The target is a putative Se/S carrier protein-like domain-containing protein from Eubacteriales, possibly just one domain of it, and the binder is an antibody Fv.

Target sequence: MVYLLTAFRSRAHTLRFYDLLRSYKVNCRVVNTPKEAKVGCGISVKCGPEASGYVNLSLLKTGFPTFIGVFKVTEEGGKKNFLKIF

Starting Fv: VH: QVQLVQSGAEVRKPGASVTVSCKTSGYTFTDSAIVWVRQAPGQGLEWMGVIDPKDGRTYFAQKFKGRVTLTRDTSTSTVFMELSSLRSDDTAIYYCAREYSDDSDDNYYDALDFWGQGTLVTVSS VL: DIVMTQSPLSLPVTPGEAASISCRSSQSLLTTRGNIYLDWYLQKPGQSPQLLIYLDSNRYTGVPHRFSGSGSGTEFTLKISRVEAEDVGVYYCMQDLDQRTFGQGTKVEIK

The two are predicted to dock like this:
């Protein structure tokens, strides 16, 4: 299973980013940030890899300076691998 | 009490560059982003960009990409805005403003709650 | 780009009267979570802008209760129930969903 996580230091910026993605009709949700991502406590926006274009567009349009990164998460046999792609 | 104090008025010729400073006090400098907004004479407000003073990350409105640079000095709690390749239509009052974000509960907001006094930049030949 | 359009651009008022300022967005600012990303600022003569209302209807700390905001997805109103002399200035709406864009401003002045 492969998905994207977009993380910000600010909870408010995470929720606003989610709101913008939803305005583009992207299938996404807010999740607790997995501890394995090592980006601190908080929430992130989870979406499928097919949404990467809208994720990039939304990052450009919001310009939230608390942006940490976009992580490609690969899950096999209950183990998760995190790759920071942006 | 939160305060943003900007540097004084500047006069430049077309093609030159200008730097405006914004010194902050009354809060932890790295806790809030600093936004830049300008206002041409007799005109409305125009958003230019933002800097996170914690790590220096910046984002700019498309209109200003390539001409504006935002930097900070954490030791003096100061943000600097440099606008290059000046044109006469860059004549404006330039404001810095603090972006406050409430991350403490379910009542989120971020807004420009404190503003500097403004810096007039005049570009004339 | 989300375009913000204000009306009227000039609003002469008599002190004690109500005033109403409209703002319209080219795209909905109401999200599926129910947030409305619309703020109001006042710029008094010779001063920097000051925050009045955030997220459509919330008064910022210290803002008098005579100011109220309301709106739908694309149409927004700032009301001043009883205008006072200190309320003169230019009022701006700003959307904060997709970048930040301001309306042209509404100048409120005593007639």
């Amino acid at each position: 299973m492969v998905y994207l996580l977009t993380a910000f230091r600010s909870r408010a910026h995470t929720l606003r980013f989610y709101d913008l993605l939803r305005s583009y009709k992207v299938n996404c949700r807010v999740v607790n940030t997995p501890k394995e991502a090592k980006v601190g406590c908080g929430i992130s926006v989870k979406c499928g890899p097919e949404a990467s274009g809208y994720v990039n567009l939304s990052l450009l349009k919001t310009g939230f300076p608390t942006f940490i990164g976009v992580f490609k998460v690969t899950e096999e046999g209950g183990k998760k691998n995190f790759l920071k792609i942006f | 009490q939160v305060q943003l104090v900007q540097s004084g008025a500047e006069v430049r010729k077309p093609g030159a560059s200008v730097t405006v400073s914004c010194k902050t006090s009354g809060y932890t400098f790295t806790d809030s982003a600093i936004v830049w907004v300008r206002q041409a004479p007799g005109q409305g407000l125009e958003w230019m960009g933002v800097i996170d003073p914690k790590d220096g990350r910046t984002y700019f409105a498309q209109k200003f990409k390539g001409r504006v640079t935002l930097t900070r000095d954490t030791s003096t709690s100061t943000v600097f805005m440099e606008l290059s390749s000046l044109r006469s239509d860059d004549t404006a009052i330039y404001y810095c403003a603090r972006e406050y974000s409430d991350d403490s509960d379910d009542n989120y907001y971020d807004a420009l709650d404190f503003w500097g006094q403004g810096t007039l930049v005049t570009v004339s030949s | 780009d989300i375009v913000m359009t204000q009306s009227p651009l000039s609003l002469p008022v008599t002190p004690g009267e109500a005033a109403s300022i409209s703002c319209r967005s080219s795209q909905s600012l109401l999200t599926t979570r129910g947030n409305i990303y619309l703020d109001w600022y006042l710029q008094k003569p010779g001063q920097s802008p000051q925050l009045l209302i955030y997220l459509d209807s919330n008064r910022y700390t210290g803002v008098p209760h005579r100011f109220s905001g309301s709106g739908s997805g694309t149409e927004f109103t700032l009301k001043i129930s009883r205008v006072e002399a200190e309320d003169v200035g230019v009022y701006y709406c700003m959307q904060d969903l997709d970048q930040r864009t301001f309306g042209q401003g509404t100048k409120v002045e005593i007639k």

The site spans an arginine-rich helix from Arg11 to Ser23, the preceding loop residues Arg9 and Ser10, and a neighbouring stretch that runs from a helix (Leu59 to Thr62) through a loop (Gly63 to Phe67) to a strand at Ile68. Binder residues are marked VH or VL, and unmarked residues belong to the target. Numbering is sequential along each chain and follows no antibody scheme.

Each candidate is built on the parent sequence, the best design so far, and compared with it. All structures and all gains, losses and ties are computed, not measured.

The first candidate combines VH Asp103Leu with VL Leu97Glu and Gln99Glu. In CDR-H3, VH Asp103 hydrogen-bonds to Ser10 and the Ala12 backbone. In CDR-L3, VL Leu97 rests on Leu20 and VL Gln99 makes a backbone hydrogen bond with Lys61. With these substitutions, the binder is predicted to bind far less tightly, and no reliable pose emerges. Leucine cannot replace the aspartate's side-chain hydrogen bonds, and glutamate probably suits Leu20 poorly, but their effects cannot be separated.

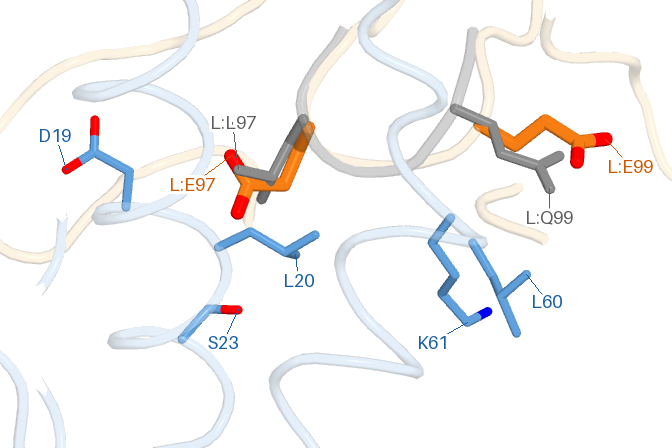
VL Leu97Glu and Gln99Glu overlaid on the parent pose near Leu20 and Lys61, with old side chains gray, new ones orange and target residues blue. These views use one predicted model apiece and draw its polar contacts as dashes; the text follows the consensus of the predictions, so the two can differ.

Next come VH Asp106Ile with VL Thr31Arg and Arg100Lys. VH Asp106 forms a salt bridge with Arg11, VL Thr31 in CDR-L1 lies against Asp19, and VL Arg100 sits near the similarly charged Arg16. This mutant is expected to bind less avidly than the parent sequence. Its placement is uncertain, so whether the new arginine reaches Asp19 is unknown.

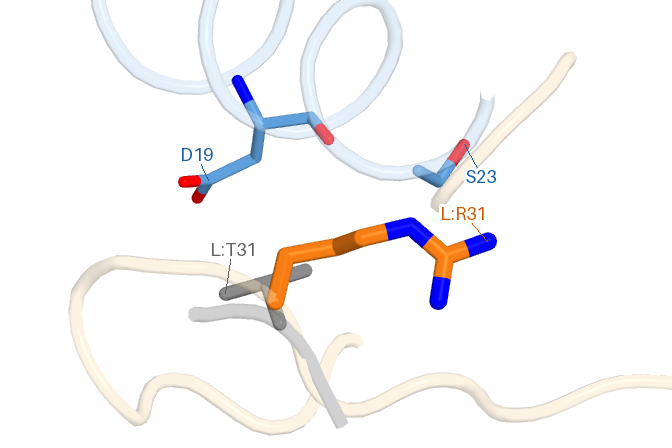
VL Thr31Arg overlaid on the parent pose beside Asp19 and Ser23.

VH Arg57Lys is tried alone. This CDR-H2 arginine lies across Pro65 and Phe67 and hydrogen-bonds to the Phe67 backbone. Predicted binding deteriorates relative to the parent sequence, and the complex is not modelled with confidence. The charge is conserved, and the contacts do not explain the loss.

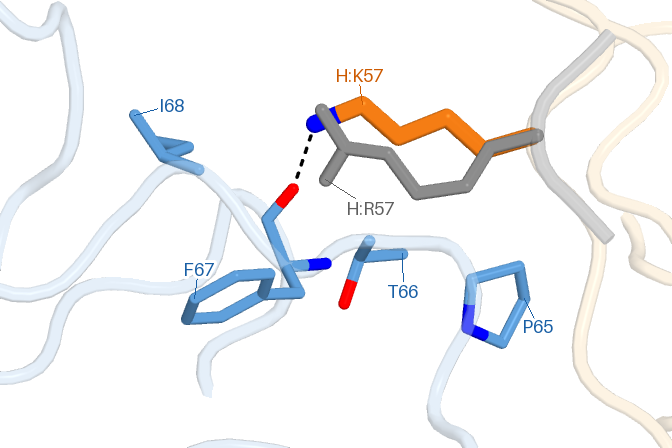
VH Arg57Lys beside Pro65 and Phe67.

Another candidate carries VH Asp52Ile, Asp103Phe and Tyr108Arg. VH Asp52 pairs with Arg9 and touches Pro65, VH Asp103 bonds to Ser10 and Ala12, and VH Tyr108 covers Arg11, Ala12 and Leu15. It would seem that these leave predicted affinity much lower, with no dependable pose. Removing two acids and adding an arginine plausibly works against such a positively charged surface.

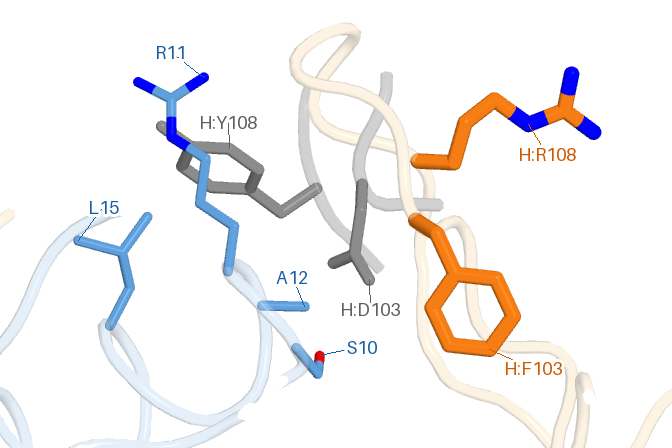
VH Asp103Phe and Tyr108Arg overlaid on the parent pose near Ser10, Arg11, Ala12 and Leu15.

VH Tyr108Ser is then combined with VL Arg33Asn and Asp98Thr. Besides the tyrosine's contacts on the helix, this affects VL Arg33, which lies along Leu15 and Tyr18 and pairs with Asp19, and VL Asp98, which touches Leu20 and pairs with Lys61. Computed affinity worsens sharply, and the binder finds no convincing position. The small polar replacements probably give up too much packing and charge pairing at once.

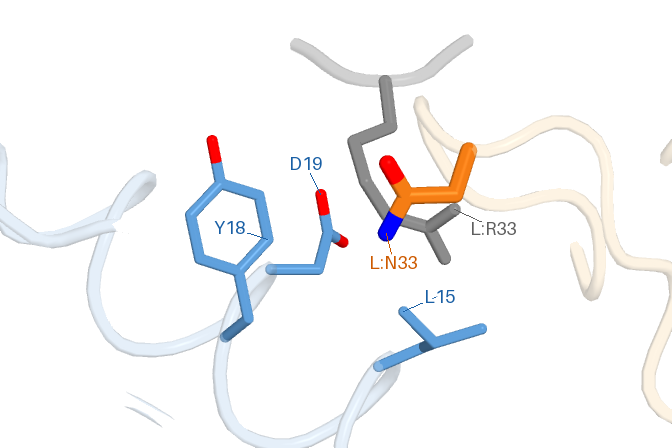
VL Arg33Asn beside Leu15, Tyr18 and Asp19.

The following candidate has VH Asp106Glu with VL Thr31Ser and Gln99Met, at positions that meet Arg11, Asp19 and Lys61, respectively. The variant is dropped, as it is predicted to bind worse. Two of the substitutions are conservative, and methionine could in principle keep the backbone bond to Lys61, but without a trustworthy pose the cause stays open.

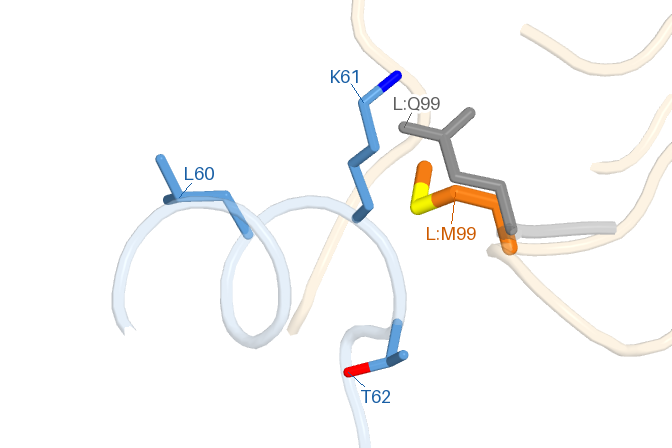
VL Gln99Met overlaid on the parent pose near Leu60, Lys61 and Thr62.

VH Arg57Lys and Asp103Leu return alongside VH Tyr59Arg. The first two positions contact Phe67 and Ser10, while VH Tyr59 lies against Leu60 and Gly63 and hydrogen-bonds to the backbone of Leu60 and Lys61. With this set, the binder appears in the model to bind far less tightly, and its pose is unresolved. VH Arg57Lys is already unfavorable alone in this parent, and the added positive charge may compound it.

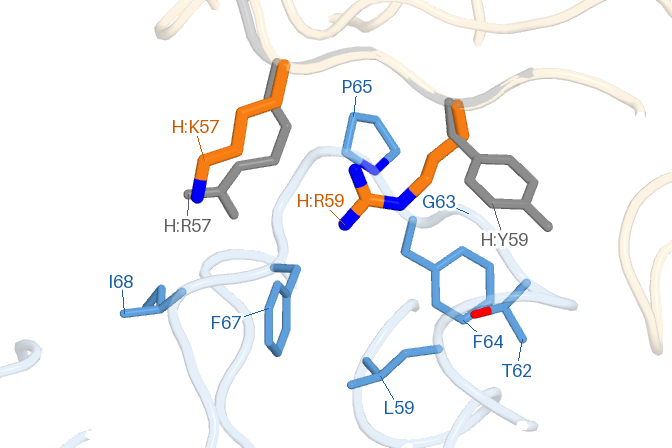
VH Tyr59Arg and Arg57Lys overlaid on the parent pose along Gly63, Phe64, Pro65 and Phe67.

VH Val50Phe, Asp52Gly and Asp106Pro alter a valine that touches Pro65 and the aspartates that pair with Arg9 and Arg11. The mutant is expected to bind about as well as the parent sequence, which stays in place. The phenylalanine spreads over Gly63, Phe64 and Pro65, the glycine only grazes Pro65, and the proline makes no lasting contact. Broader packing on the loop may offset the lost salt bridges.

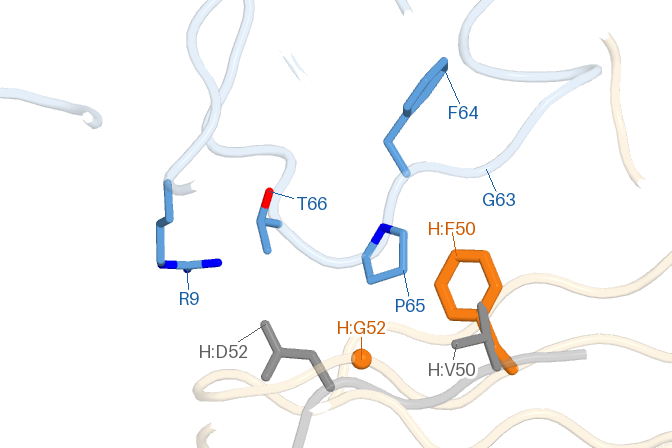
VH Val50Phe and Asp52Gly near Arg9, Gly63, Phe64 and Pro65.

Next are VH Tyr59Ser and Asp103Gln with VL Leu97Val. The original residues meet Leu60 and Gly63, Ser10 through Ala12, and Leu20, respectively. Modelled binding deteriorates greatly, and no pose can be trusted. Two hydrophobic contacts shrink and an acid near Arg11 is neutralized. Every candidate replacing VH Asp103 so far has fared badly, though none changes it alone.

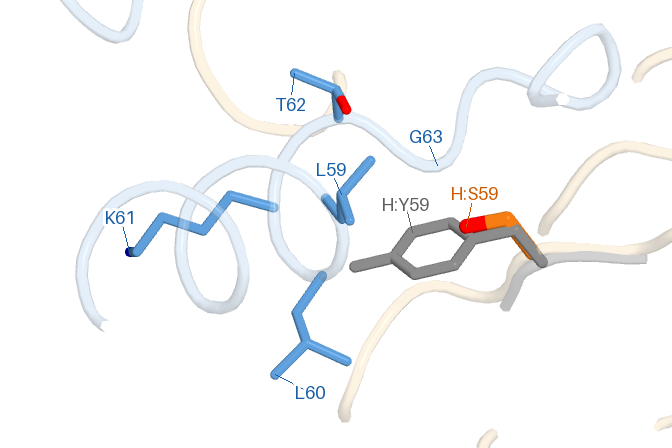
VH Tyr59Ser overlaid on the parent pose near Leu60, Lys61 and Gly63.

VH Ala33Pro and Lys54Tyr are paired with VL Asp98Gly. VH Ala33 in CDR-H1 only brushes Pro65, VH Lys54 places its positive charge near Arg9, and VL Asp98 touches Leu20 and pairs with Lys61. These would seem to leave predicted affinity higher, and all three enter the parent sequence. The proline packs against Pro65, the tyrosine lies on Arg9, and the glycine just grazes Thr62. VH Glu99 gains a hydrogen bond to His13, while the links from VH Asp55 to Arg9 and VH Asp103 to Ser10 lapse. Better packing and relief of repulsion probably outweigh the lost polar contacts, although no substitution can claim the gain alone.

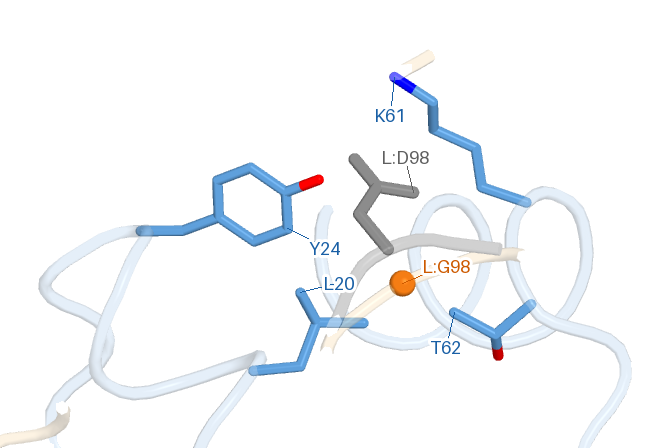
VL Asp98Gly near Leu20, Lys61 and Thr62.

The new parent receives VH Asp105Trp with VL Tyr37Trp and Arg100Gln. VH Asp105 has no stable contact, VL Tyr37 packs against Arg16 and Asp19 and hydrogen-bonds to the latter, and VL Arg100 is close to Arg16. Computed affinity worsens. VH Trp105 finds no partner, VL Trp37 keeps the tyrosine's contacts, and the glutamine removes a likely repulsion, so the contacts do not account for the decline.

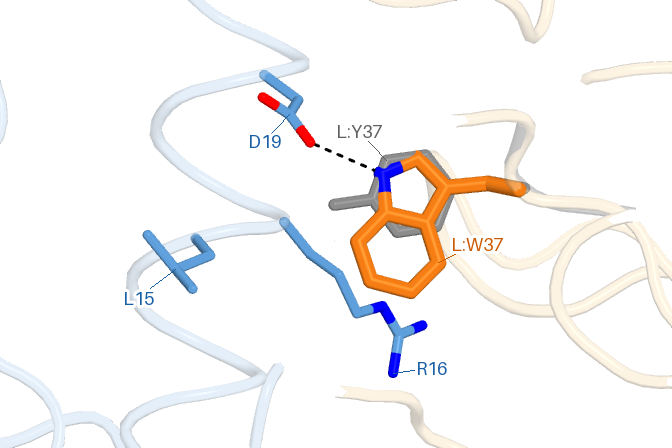
VL Tyr37Trp beside Leu15, Arg16 and Asp19.

VH Asp105Glu and Tyr108Pro come with VL Asp96Leu. VH Asp105 is unengaged, VH Tyr108 now covers Ala12 and Leu15, and VL Asp96 holds Arg16 through a salt bridge and a backbone hydrogen bond. This variant is predicted to bind better and becomes the parent sequence. VH Glu105 bonds to Arg11 through its own backbone, and the proline fits against Arg11, Ala12 and Leu15. The leucine gives up the salt bridge but keeps the backbone bond and packing on Arg16. VH Asp103 also gains a bond to the Arg11 backbone, suggesting that the substitutions together seat CDR-H3 better on the helix.

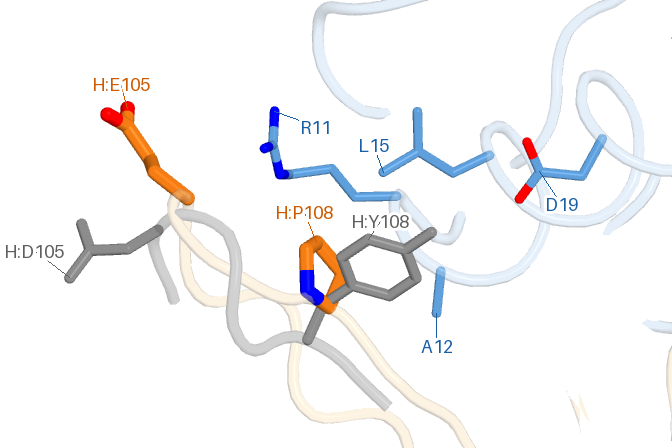
VH Tyr108Pro and Asp105Glu near Arg11, Ala12 and Leu15.

The next candidate holds VH Val50Ala and Ser101Asp with VL Arg33Lys. VH Val50 touches Pro65, VH Ser101 skims Ser10, Ala12 and His13, and VL Arg33 spans Leu15, Tyr18 and Asp19. With these, the binder is predicted to bind far less tightly and has no reliable pose. Reduced packing on Pro65, a partly buried acid or lysine's shorter reach could each contribute.

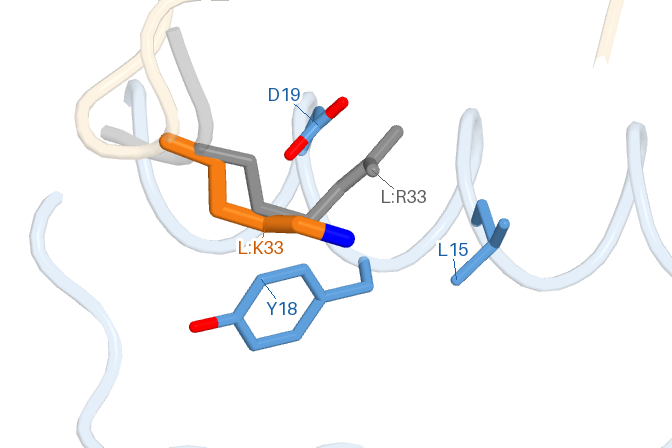
VL Arg33Lys beside Leu15, Tyr18 and Asp19.

VH Tyr109Arg joins VL Tyr37Phe and Gly98Lys. VH Tyr109 is in slight contact with Ala12, VL Tyr37 bonds to Asp19, and VL Gly98 skirts Arg16 and Thr62. The mutant is expected to bind much less avidly than the parent sequence, and its placement is uncertain. Phenylalanine lacks the hydroxyl that bonds to Asp19, and the added positive charges probably sit badly near the target's arginines.

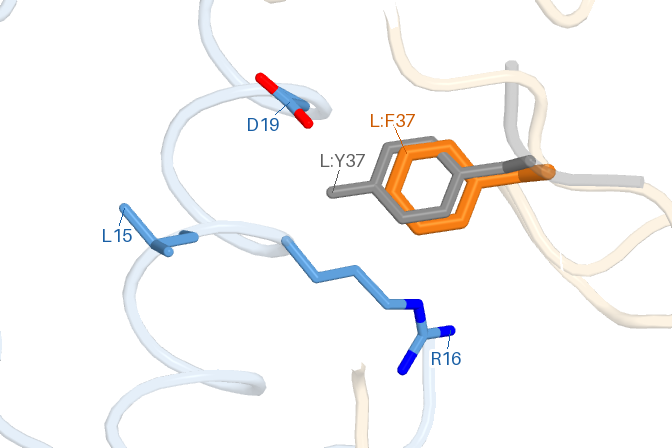
VL Tyr37Phe beside Leu15, Arg16 and Asp19.

VH Arg57Gly, on its own, removes the side chain that covers Pro65 and Phe67. Predicted binding holds roughly steady, and the parent sequence is retained. The glycine hardly reaches Pro65, and VH Asp103 loses bonds to the target backbone, but VH Glu99 and Asp110 engage Arg16 more closely. The arginine thus seems dispensable in this parent, perhaps because other contacts compensate.

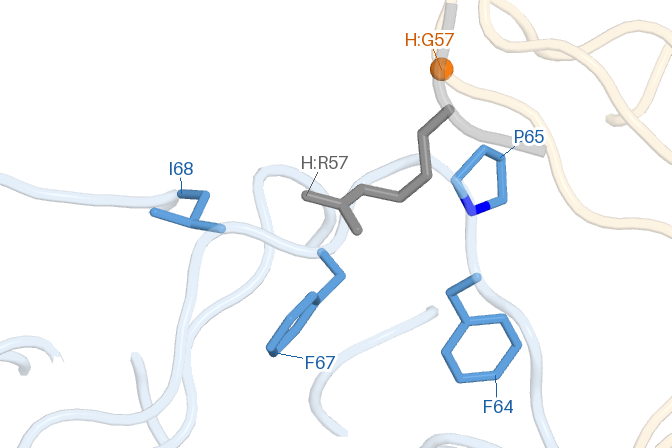
VH Arg57Gly near Pro65 and Phe67.

VH Ser101Leu, also alone, replaces the serine that skims Ser10, Ala12 and His13. It would seem to leave predicted affinity higher, and it is carried forward. The leucine packs against His13, VH Asp103 settles onto Ser10, and VH Asp110 regains a hydrogen bond to His13. The larger nonpolar side chain probably fills spare room and steadies its neighbours.

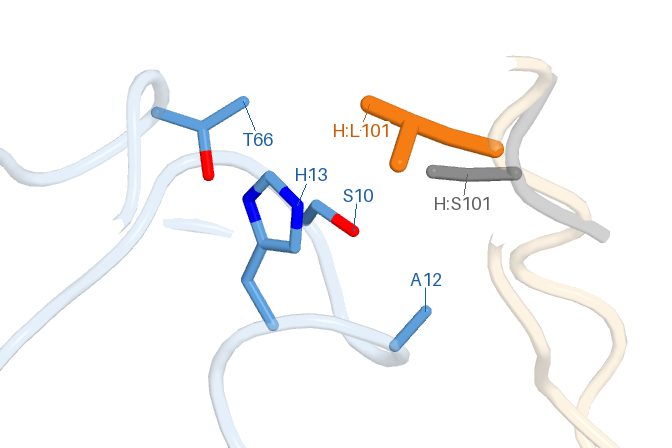
VH Ser101Leu among Ser10, Ala12, His13 and Thr66.

VH Tyr59Arg is now tried with VL Asn35Arg and Leu96His. In this parent, VH Tyr59 covers Gly63, Phe64 and Pro65, VL Asn35 brushes Asp19, and VL Leu96 packs on Arg16. Computed affinity worsens. VH Arg59 reaches only Gly63, VL Arg35 forms no salt bridge with Asp19, and the histidine keeps just the backbone bond to Arg16. Lost packing is a likely cause, along with lapsed hydrogen bonds to His13 and Lys61.

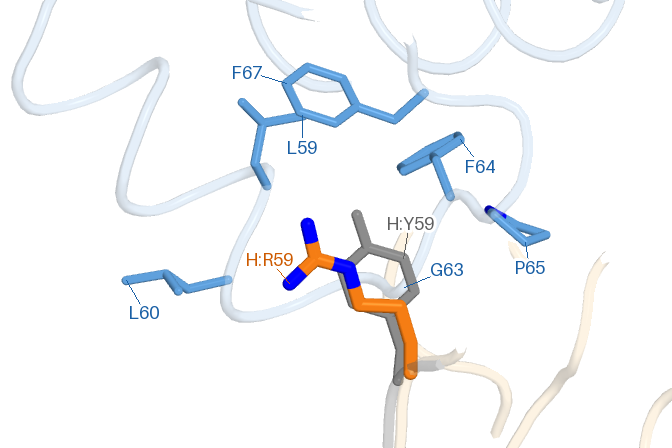
VH Tyr59Arg near Gly63, Phe64 and Pro65.

Another candidate combines VH Arg57Lys and Tyr109Phe with VL Leu96Lys, at positions facing Pro65 and Phe67, Ala12, and Arg16, respectively. The variant shows essentially no predicted gain or loss and is not adopted. VH Lys57 keeps the bond to the Phe67 backbone, and the phenylalanine still only grazes Ala12. VL Lys96 preserves packing and the backbone bond despite bringing like charge to Arg16, while VH Asp55 again pairs with Arg9. VH Arg57Lys was unfavorable in the starting design, so its effect apparently depends on context.

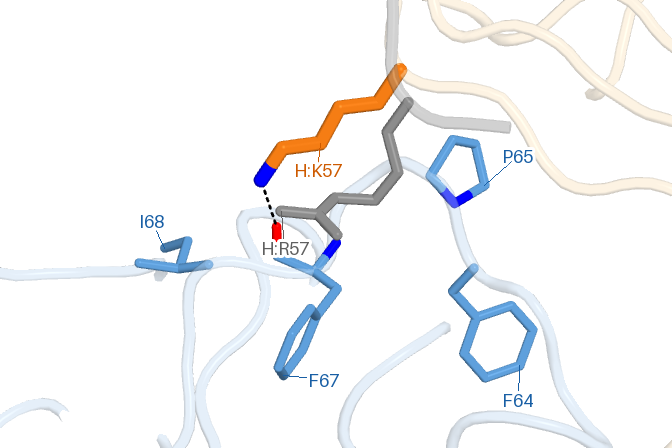
VH Arg57Lys near Phe64, Pro65 and Phe67.

The best design overall carries VH Ala33Pro, Lys54Tyr, Ser101Leu, Asp105Glu and Tyr108Pro, with VL Asp96Leu and Asp98Gly. It is predicted to bind far better than the starting Fv, through a confidently modelled interface.

Final Fv: VH: QVQLVQSGAEVRKPGASVTVSCKTSGYTFTDSPIVWVRQAPGQGLEWMGVIDPYDGRTYFAQKFKGRVTLTRDTSTSTVFMELSSLRSDDTAIYYCAREYLDDSEDNPYDALDFWGQGTLVTVSS VL: DIVMTQSPLSLPVTPGEAASISCRSSQSLLTTRGNIYLDWYLQKPGQSPQLLIYLDSNRYTGVPHRFSGSGSGTEFTLKISRVEAEDVGVYYCMQLLGQRTFGQGTKVEIK

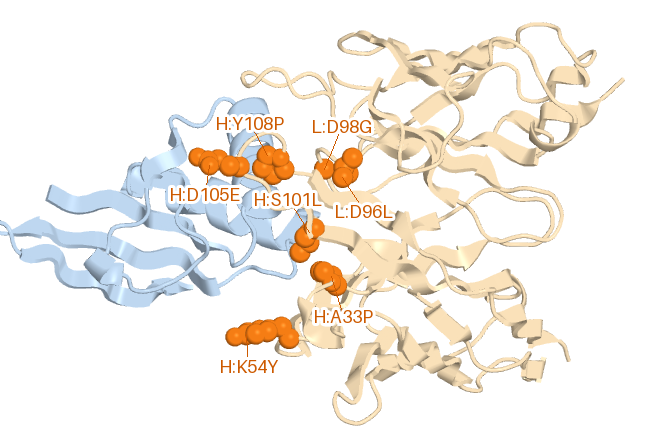
The final complex, with the target pale blue, the binder pale orange and side chains that differ from the start as orange spheres.

For this target, the predictions favor acidic groups and close packing along the arginine-rich helix. VH Asp103 bonds to Ser10 and the backbone of Arg11 and Ala12, while VH Glu99 and Asp110 engage His13 and Arg16. Leucine at VH 101, against His13, is the only gain isolated to one substitution. Proline at VH 108 and leucine at VL 96 and 97 supply further nonpolar contact. Asp19 is the exception in charge, met by arginine at VL 33 and a hydrogen-bonding aromatic at VL 37.

Around Pro65, the favored side chains are nonpolar or aromatic, as in VH Pro33, Val50 and Tyr59, while Arg9 is met by an acid at VH 52 and an aromatic ring at VH 54. VH 57 is more forgiving in the improved designs, and the salt bridges from VH 106, VL 96 and VL 98 appear expendable. The predictions generally discourage adding positive charge near the target's arginines, replacing VH Asp103, VH Tyr59 or VL Arg33, and shrinking the side chains on Pro65 and Leu20, although these warnings rest on candidates with several substitutions at once.